Fitting a minibinder to the strands and loops of a cupin

The surface covered in this design run belongs to a cupin type-2 domain-containing protein. It consists of several strands, the loops beside them and a short helix, with hydrophobic side chains interspersed among polar and charged ones. A 93-residue minibinder lies across it using its third and fourth helices. No binder described here has been made or tested, so all structures and binding effects are computed predictions.

The target sequence is: METVELHPKGWGYEKWIVNTDEYCGKLLFFEEGKRCSWHYHKLKDETFYLQSGKMLLYYGDSDDLNLAKDRILEPGDKFHIYRGLRHQMVAVEPSELFEFSTQHFEDDSYRVIKGD

The starting binder is: GYEEEAREYRERIIDLAERILEAEDEEEIERLFEELGEVIEEYYEFLKRVAGAPGAEKLLEDQKVLYVEYKLYADEPEIAGKRLARAALRALR

Folding the sequences together gives this model.
């Protein structure tokens, strides 16, 4: 029986469900009021799906967070994070977010502004 | 009841947000951001006090989003100042 890797974060945790050379699946849990980094990926193409809670998504094509667009995600919503798209997720409430993506690489996260 | 006071809070927030977007001086943006943050918190606290009244719960839910946005970068207005101003206008206009 395989076990799910659990990765603590300053904003909550990630459960790494699967990561192959063809696809990756993660469950991200965010504590209320916490945020991940404002960042982008060069290799990963991903889609977020909000399972529970309420999240604010900032996104844009430039490093300048002041130019970012925003979107409120509610349970059942999804959002495509294409390669190069800067993004940051913020939890208004405790939130469970699924990530479906191509393969995850540790050196593929380009952090512009650190998160919690 | 509470609707008039809530409207006054929203008008204050909108005014501060518009002034931030027009400002070019970093010291002015910082002062306005601090003032905006104070009003955002005051309105949030006010809404919590009146949350049982008809219609107030929705206002509280909406204001919680803005409150969270403010708290995330409260110490870094140069990163978040115009972003918070735009968020306030989208939420309240």
């Amino acid at each position: 029986m395989e076990t799910v890797e659990l990765h603590p974060k300053g904003w909550g945790y990630e459960k790494w469900i699967v990561n192959t050379d063809e696809y990756c699946g993660k469950l991200l849990f965010f504590e209320e009021g916490k945020r991940c980094s404002w960042h982008y990926h060069k290799l990963k193409d991903e889609t977020f799906y909000l399972q529970s809670g309420k999240m604010l998504l900032y996104y844009g094509d430039s490093d300048d967070l002041n130019l970012a667009k925003d979107r409120i995600l509610e349970p059942g919503d999804k959002f495509h994070i294409y390669r190069g798209l800067r993004h940051q997720m913020v939890a208004v409430e405790p939130s469970e977010l699924f990530e479906f993506s191509t393969q995850h690489f540790e050196d593929d996260s380009y952090r512009v502004i650190k998160g919690d | 009841g509470y609707e008039e006071e809530a409207r006054e809070y929203r008008e204050r927030i909108i005014d501060l947000a518009e002034r931030i977007l027009e400002a070019e001086d970093e010291e002015e943006i910082e002062r306005l951001f601090e003032e905006l943050g104070e009003v955002i918190e005051e309105y949030y606290e006010f809404l919590k006090r009146v949350a049982g009244a008809p219609g107030a719960e929705k206002l509280l839910e909406d204001q919680k989003v803005l409150y969270v946005e403010y708290k995330l970068y409260a110490d870094e207005p140069e990163i978040a100042g115009k972003r918070l101003a735009r968020a306030a206008l989208r939420a309240l206009r």

At the outset, the binder's third helix rests Val65 and Val68 against target Val92, while binder Leu72 and Tyr73 lie against target Arg35. The fourth helix meets the target's short helix around Asn66. Salt bridges link binder Lys64 to target Glu32 and binder Arg90 to target Asp70. Each trial makes one or more swaps in the incumbent, the best design so far, and is judged against it.

The first trial is A87L, in the fourth helix, and predicted affinity rises. Binder Ala87 only grazes target Asp70, whereas leucine reaches both Asp70 and Leu56, probably filling hydrophobic space that a methyl group leaves open. Nearby, binder Arg83 gains a hydrogen bond to target Gln88, and binder Arg86 gains one to the backbone of target Ala68. This design becomes the incumbent.

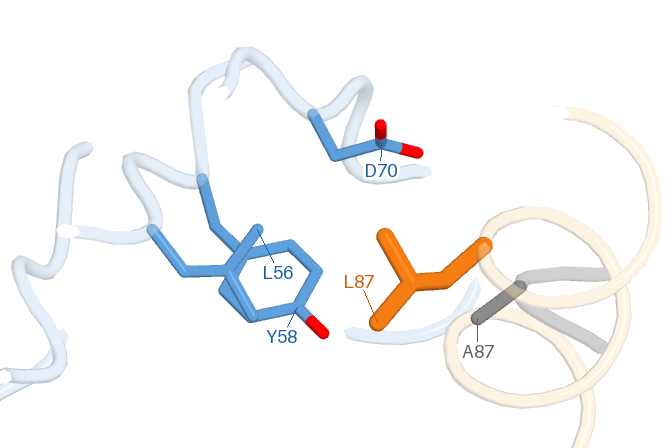
A87L beside target Leu56, Tyr58 and Asp70, with the old side chain in gray, the new one in orange and target residues in blue. Here and below, any dashes link polar atoms that lie close in one sampled model; the discussion ignores those that don't recur across predictions.

R83W, a turn earlier in that helix, is predicted to be strongly deleterious. Binder Arg83 lies against target Tyr58 and Leu65 and hydrogen-bonds to Gln88. With tryptophan, the binder cannot be placed reliably, so there are no new contacts to interpret. A broad, rigid ring may not fit where a flexible chain does. Arg83 stays.

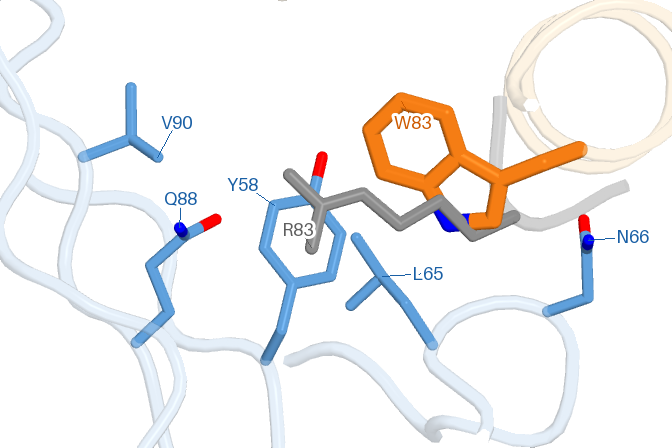
R83W with target Tyr58, Leu65, Asn66, Gln88 and Val90.

K82L+R90Y changes two basic residues in the fourth helix and ranks far lower. Binder Leu82 keeps the lysine's packing and backbone hydrogen bond with target Asn66. Binder Tyr90, however, gives up the salt bridge to target Asp70 and only brushes Asp70 and Ile72. Binder Arg86 also loses its bond to the target Ala68 backbone. The missing salt bridge is a plausible cause, but neither swap is tried alone.

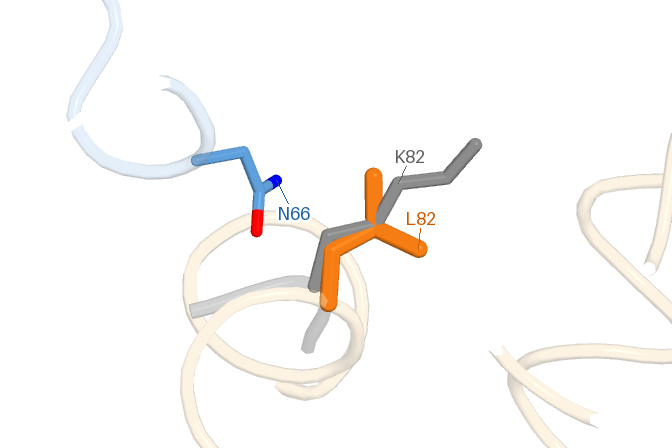
K82L next to target Asn66.

With L72M+L87H, one swap in each contacting helix, predicted affinity falls. Binder Met72 keeps the backbone hydrogen bond to target Arg35, but its packing shifts from Val90 toward Gly33 and Lys34. Binder His87 touches target Leu56 and Asp70 as leucine does, though a polar ring may suit Leu56 less well. The hydrogen bonds gained by binder Arg83 and Arg86 in the first trial disappear. Either swap could be responsible, and neither is kept.

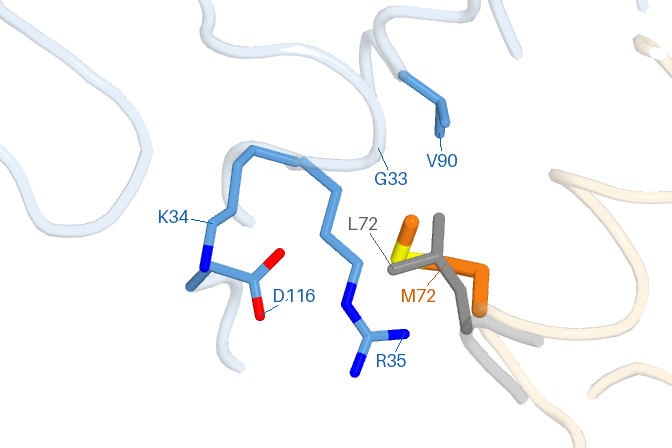
L72M with target Gly33, Lys34, Arg35, Val90 and Asp116.

Next comes E61W+R83W, and the design ranks much lower. Binder Glu61, in the third helix, makes only glancing contact with target Lys54, while binder Arg83 sits against target Tyr58 and Leu65. The double tryptophan variant has no trustworthy modelled position on the target. Since R83W has that effect alone, this trial says little about position 61.

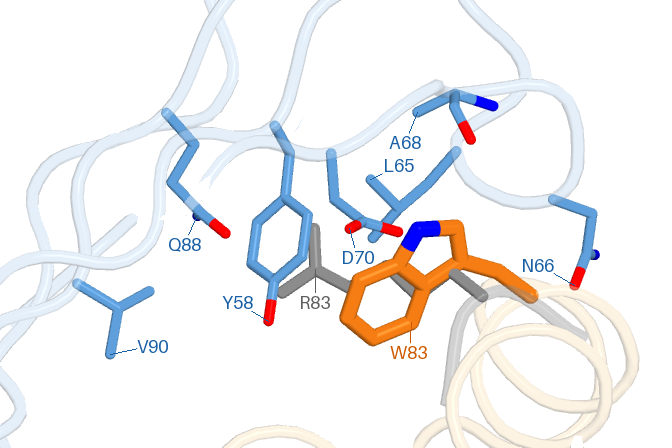
R83W among target Tyr58, Leu65, Asn66, Ala68, Asp70, Gln88 and Val90.

G81A, in the fourth helix, is predicted to be neutral. Binder Gly81 makes a backbone hydrogen bond to target Asn66, which the alanine only skims. Binder Ile79 loses contacts with target Leu65 and Asn66, while the third helix gains some packing. Alanine generally favors a helix more than glycine does, but no net advantage appears here, and the incumbent is unchanged.

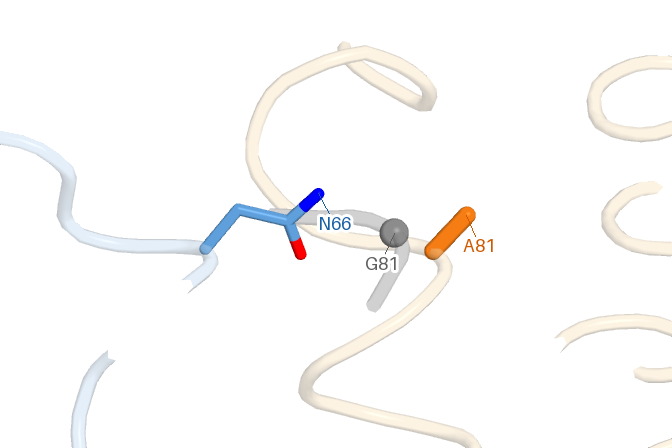
G81A beside target Asn66.

The third-helix swap L72Q ranks higher. Binder Gln72 retains the leucine's packing against target Arg35 and Val90, along with its backbone hydrogen bond to Arg35. It adds hydrogen bonds to Arg35 and to the backbone of target Gly33. Glutamine seems well matched to this boundary between strand and loop, offering a nonpolar stem for packing and an amide tip for polar partners. The swap joins A87L in the incumbent.

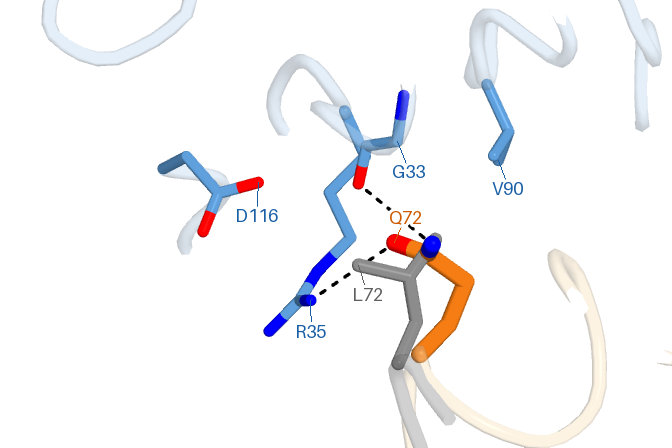
L72Q with target Gly33, Arg35, Val90 and Asp116.

R86E reverses a charge in the fourth helix, and predicted affinity falls sharply. Binder Arg86 donates hydrogen bonds to the backbone of target Asn66 and Ala68 and leans on Leu67. Glutamate cannot donate to backbone carbonyls and finds no lasting contact. Binder Gly81 and Lys82 also lose their bonds to target Asn66, suggesting that the arginine helps seat this whole stretch.

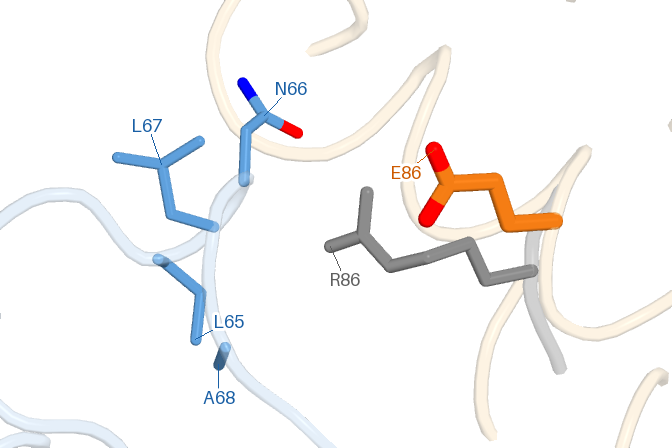
R86E near target Leu65, Asn66, Leu67 and Ala68.

E69A, in the third helix, is predicted to be beneficial. Binder Glu69 packs against target Tyr58 and hydrogen-bonds to it, whereas alanine only lightly touches Tyr58 and Leu56. The contacts do not explain the gain. One possibility is that holding a carboxylate against this largely hydrophobic patch costs more in lost hydration than the hydrogen bond repays. Ala69 is carried forward.

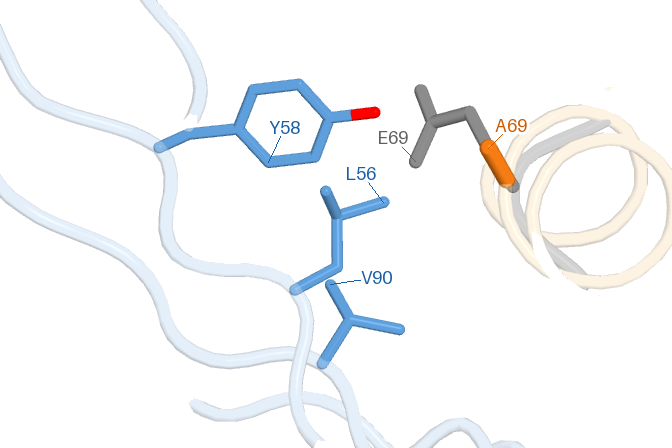
E69A facing target Leu56, Tyr58 and Val90.

Y73N, a turn further along, ranks far below the incumbent. Binder Tyr73 packs against target Arg35, Leu65 and Ile113 and hydrogen-bonds to Arg35 and Gln88. Asparagine sustains none of this. It can form hydrogen bonds in principle, but is probably too short to reach these partners and lacks the ring's broad packing surface.

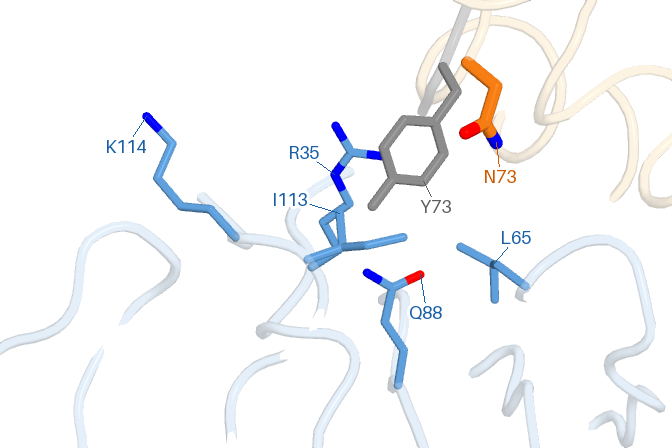
Y73N with target Arg35, Leu65, Gln88, Ile113 and Lys114.

For Q72E, back in the third helix, the predicted effect is strongly deleterious. Binder Glu72 still packs against target Arg35 and Val90, and even forms a salt bridge with Arg35. But it loses the hydrogen bond to the target Gly33 backbone and puts a negative charge near target Asp116. The lost donor and the repulsion apparently outweigh the new ion pair.

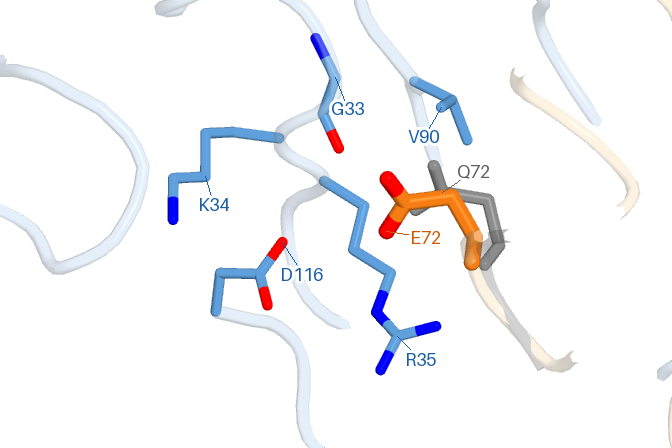
Q72E among target Gly33, Lys34, Arg35, Val90 and Asp116.

Q72A shortens the same side chain, and predicted affinity drops steeply. Binder Ala72 retains only the backbone hydrogen bond to target Arg35. Both the packing against target Arg35 and Val90 and the amide's hydrogen bonds are gone. Together with the leucine and glutamate results, this suggests that the position benefits from length as well as a neutral polar tip. Gln72 remains.

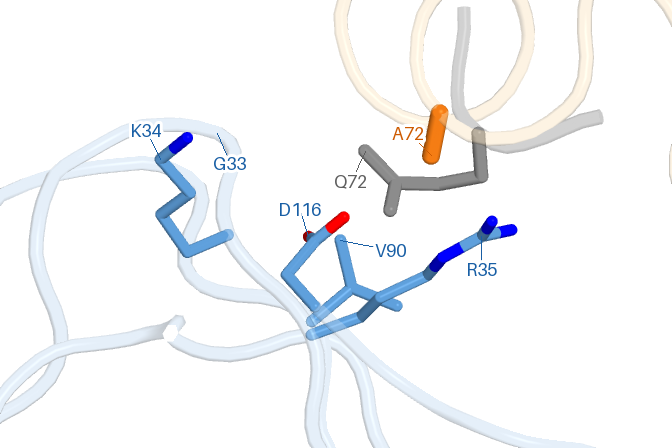
Q72A near target Gly33, Lys34, Arg35, Val90 and Asp116.

P77F, at the beginning of the fourth helix, ranks much lower. Binder Pro77 hardly touches target Asn66, and phenylalanine finds no stable partner. The damage shows up elsewhere, as binder Gln72 loses its hydrogen bonds to target Gly33 and Arg35. Proline often suits the start of a helix, so it may be shaping the turn that positions the two contacting helices.

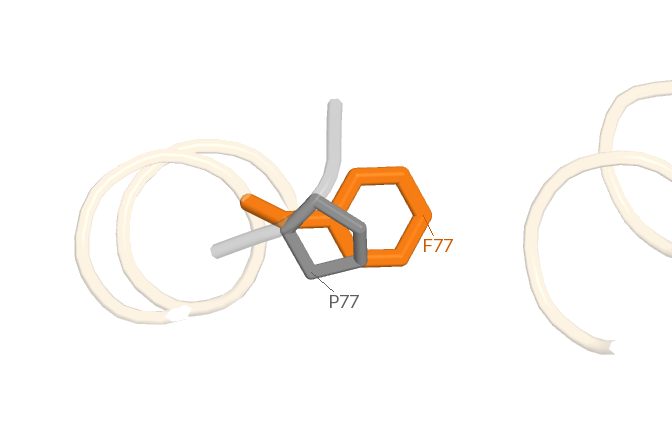
P77F, with no target residue close enough to be drawn.

With I79E, also in the fourth helix, predicted affinity falls a long way. Binder Ile79 shares a backbone-to-backbone hydrogen bond with target Asn66. Glutamate loses it and only grazes target Leu65, Asn66 and Ile113, while binder Arg83 loses its bond to target Gln88. A charge is probably unwelcome among these hydrophobic neighbors and may displace the local backbone.

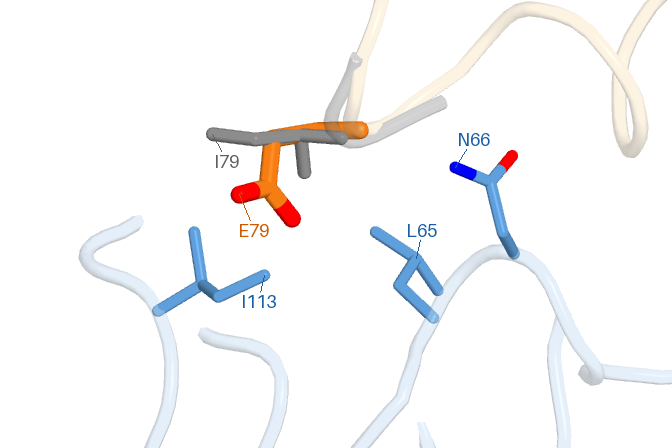
I79E with target Leu65, Asn66 and Ile113.

G81A+R83V, a pair in the fourth helix, ranks higher. Binder Ala81 keeps the glycine's backbone hydrogen bond to target Asn66. Binder Val83 gives up the arginine's bond to target Gln88, but still packs against Tyr58 and Leu65, adds Ala68 and makes a backbone hydrogen bond to Asn66. The gain comes even though binder Gln72 and Tyr73 each lose a hydrogen bond to target Arg35. A compact hydrophobic residue may settle in where tryptophan cannot. G81A alone is neutral in an earlier incumbent, but R83V is never isolated, so credit belongs to the pair, and both are kept.

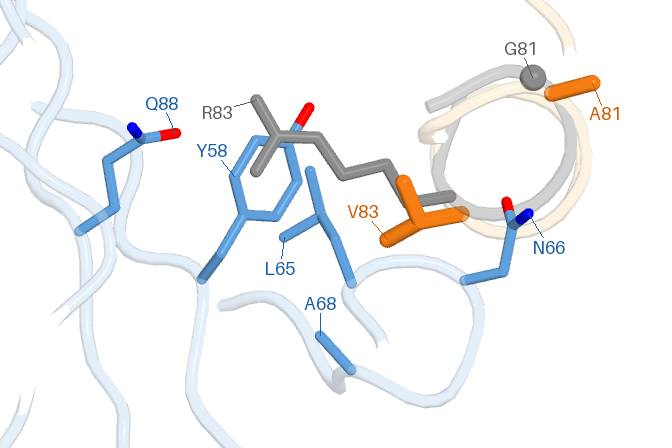
G81A+R83V with target Tyr58, Leu65, Asn66, Ala68 and Gln88.

E78D, early in the fourth helix, leaves predicted affinity about the same. Binder Glu78 and Asp78 both hydrogen-bond to target Asn66 through their backbone, which likely explains why shortening the acidic side chain matters so little. The incumbent keeps Glu78.

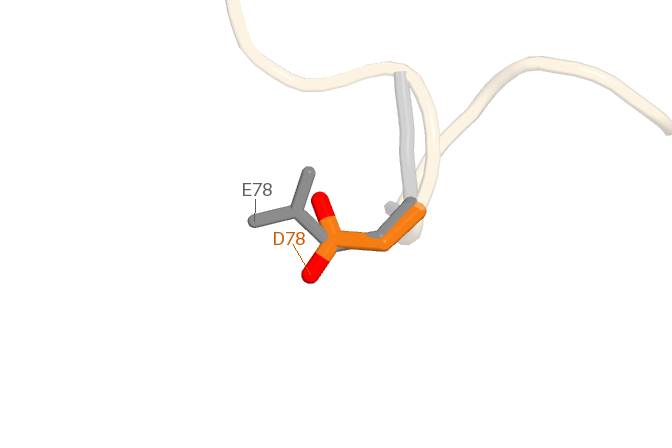
E78D, with no target residue near enough to show.

R86Y, further along that helix, is predicted to be highly deleterious. Tyrosine holds no steady contact, so binder Arg86's hydrogen bonds to the backbone of target Asn66 and Ala68 vanish. Binder Ile79 also loses its backbone pairing with target Asn66. As with glutamate, the replacement seems unable to reproduce arginine's reach and array of donors.

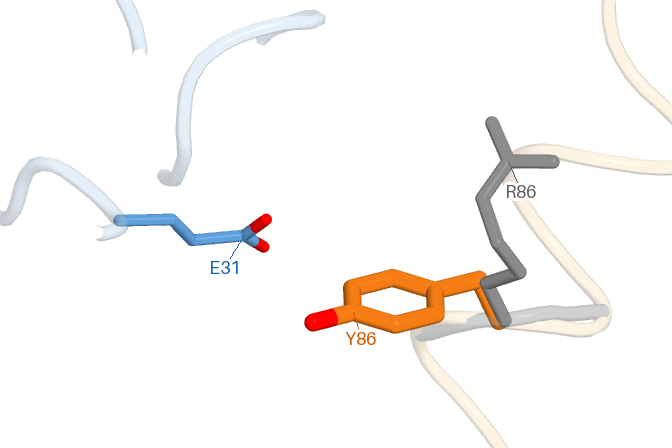
R86Y, with the old binder laid onto the new pose and target Glu31 drawn.

The best design overall carries E69A+L72Q+G81A+R83V+A87L. It ranks far higher than the starting binder, and its interface is predicted with confidence.

Its sequence is: GYEEEAREYRERIIDLAERILEAEDEEEIERLFEELGEVIEEYYEFLKRVAGAPGAEKLLEDQKVLYVAYKQYADEPEIAAKVLARLALRALR

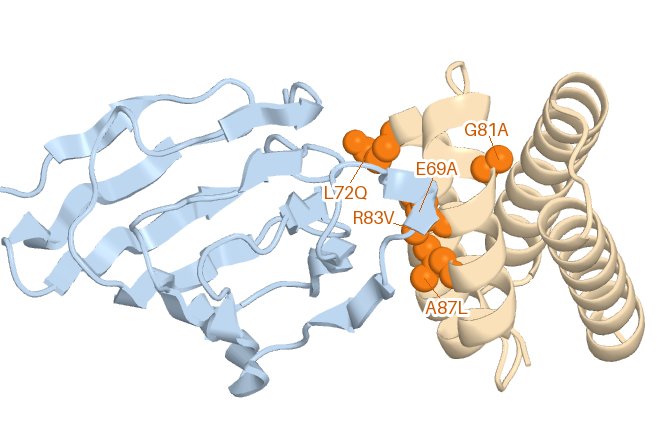
The final complex, with the target in pale blue, the binder in pale orange and side chains that differ from the start as orange spheres.

On the binder's third helix, the predictions favor glutamine at 72, packing against target Arg35 and Val90 while bonding to the Gly33 backbone, and tyrosine at 73, spanning target Arg35, Leu65, Gln88 and Ile113. Alanine is preferred over glutamate at 69. Binder Lys64, Val65 and Val68 cover target Val92 in the best design, though alternatives are untested.

On the fourth helix, the predictions favor leucine at 87 against target Leu56, valine at 83 together with alanine at 81, and arginine at 86 to hold the target backbone. Binder Pro77 and Ile79 are worth retaining, probably because they help present the helix backbone to target Asn66, and the salt bridge from binder Arg90 to target Asp70 is prudent to keep. The choices predicted to cost most are an acid at 72, 79 or 86, a short side chain at 72 or 73, and an aromatic ring at 77, 83 or 86.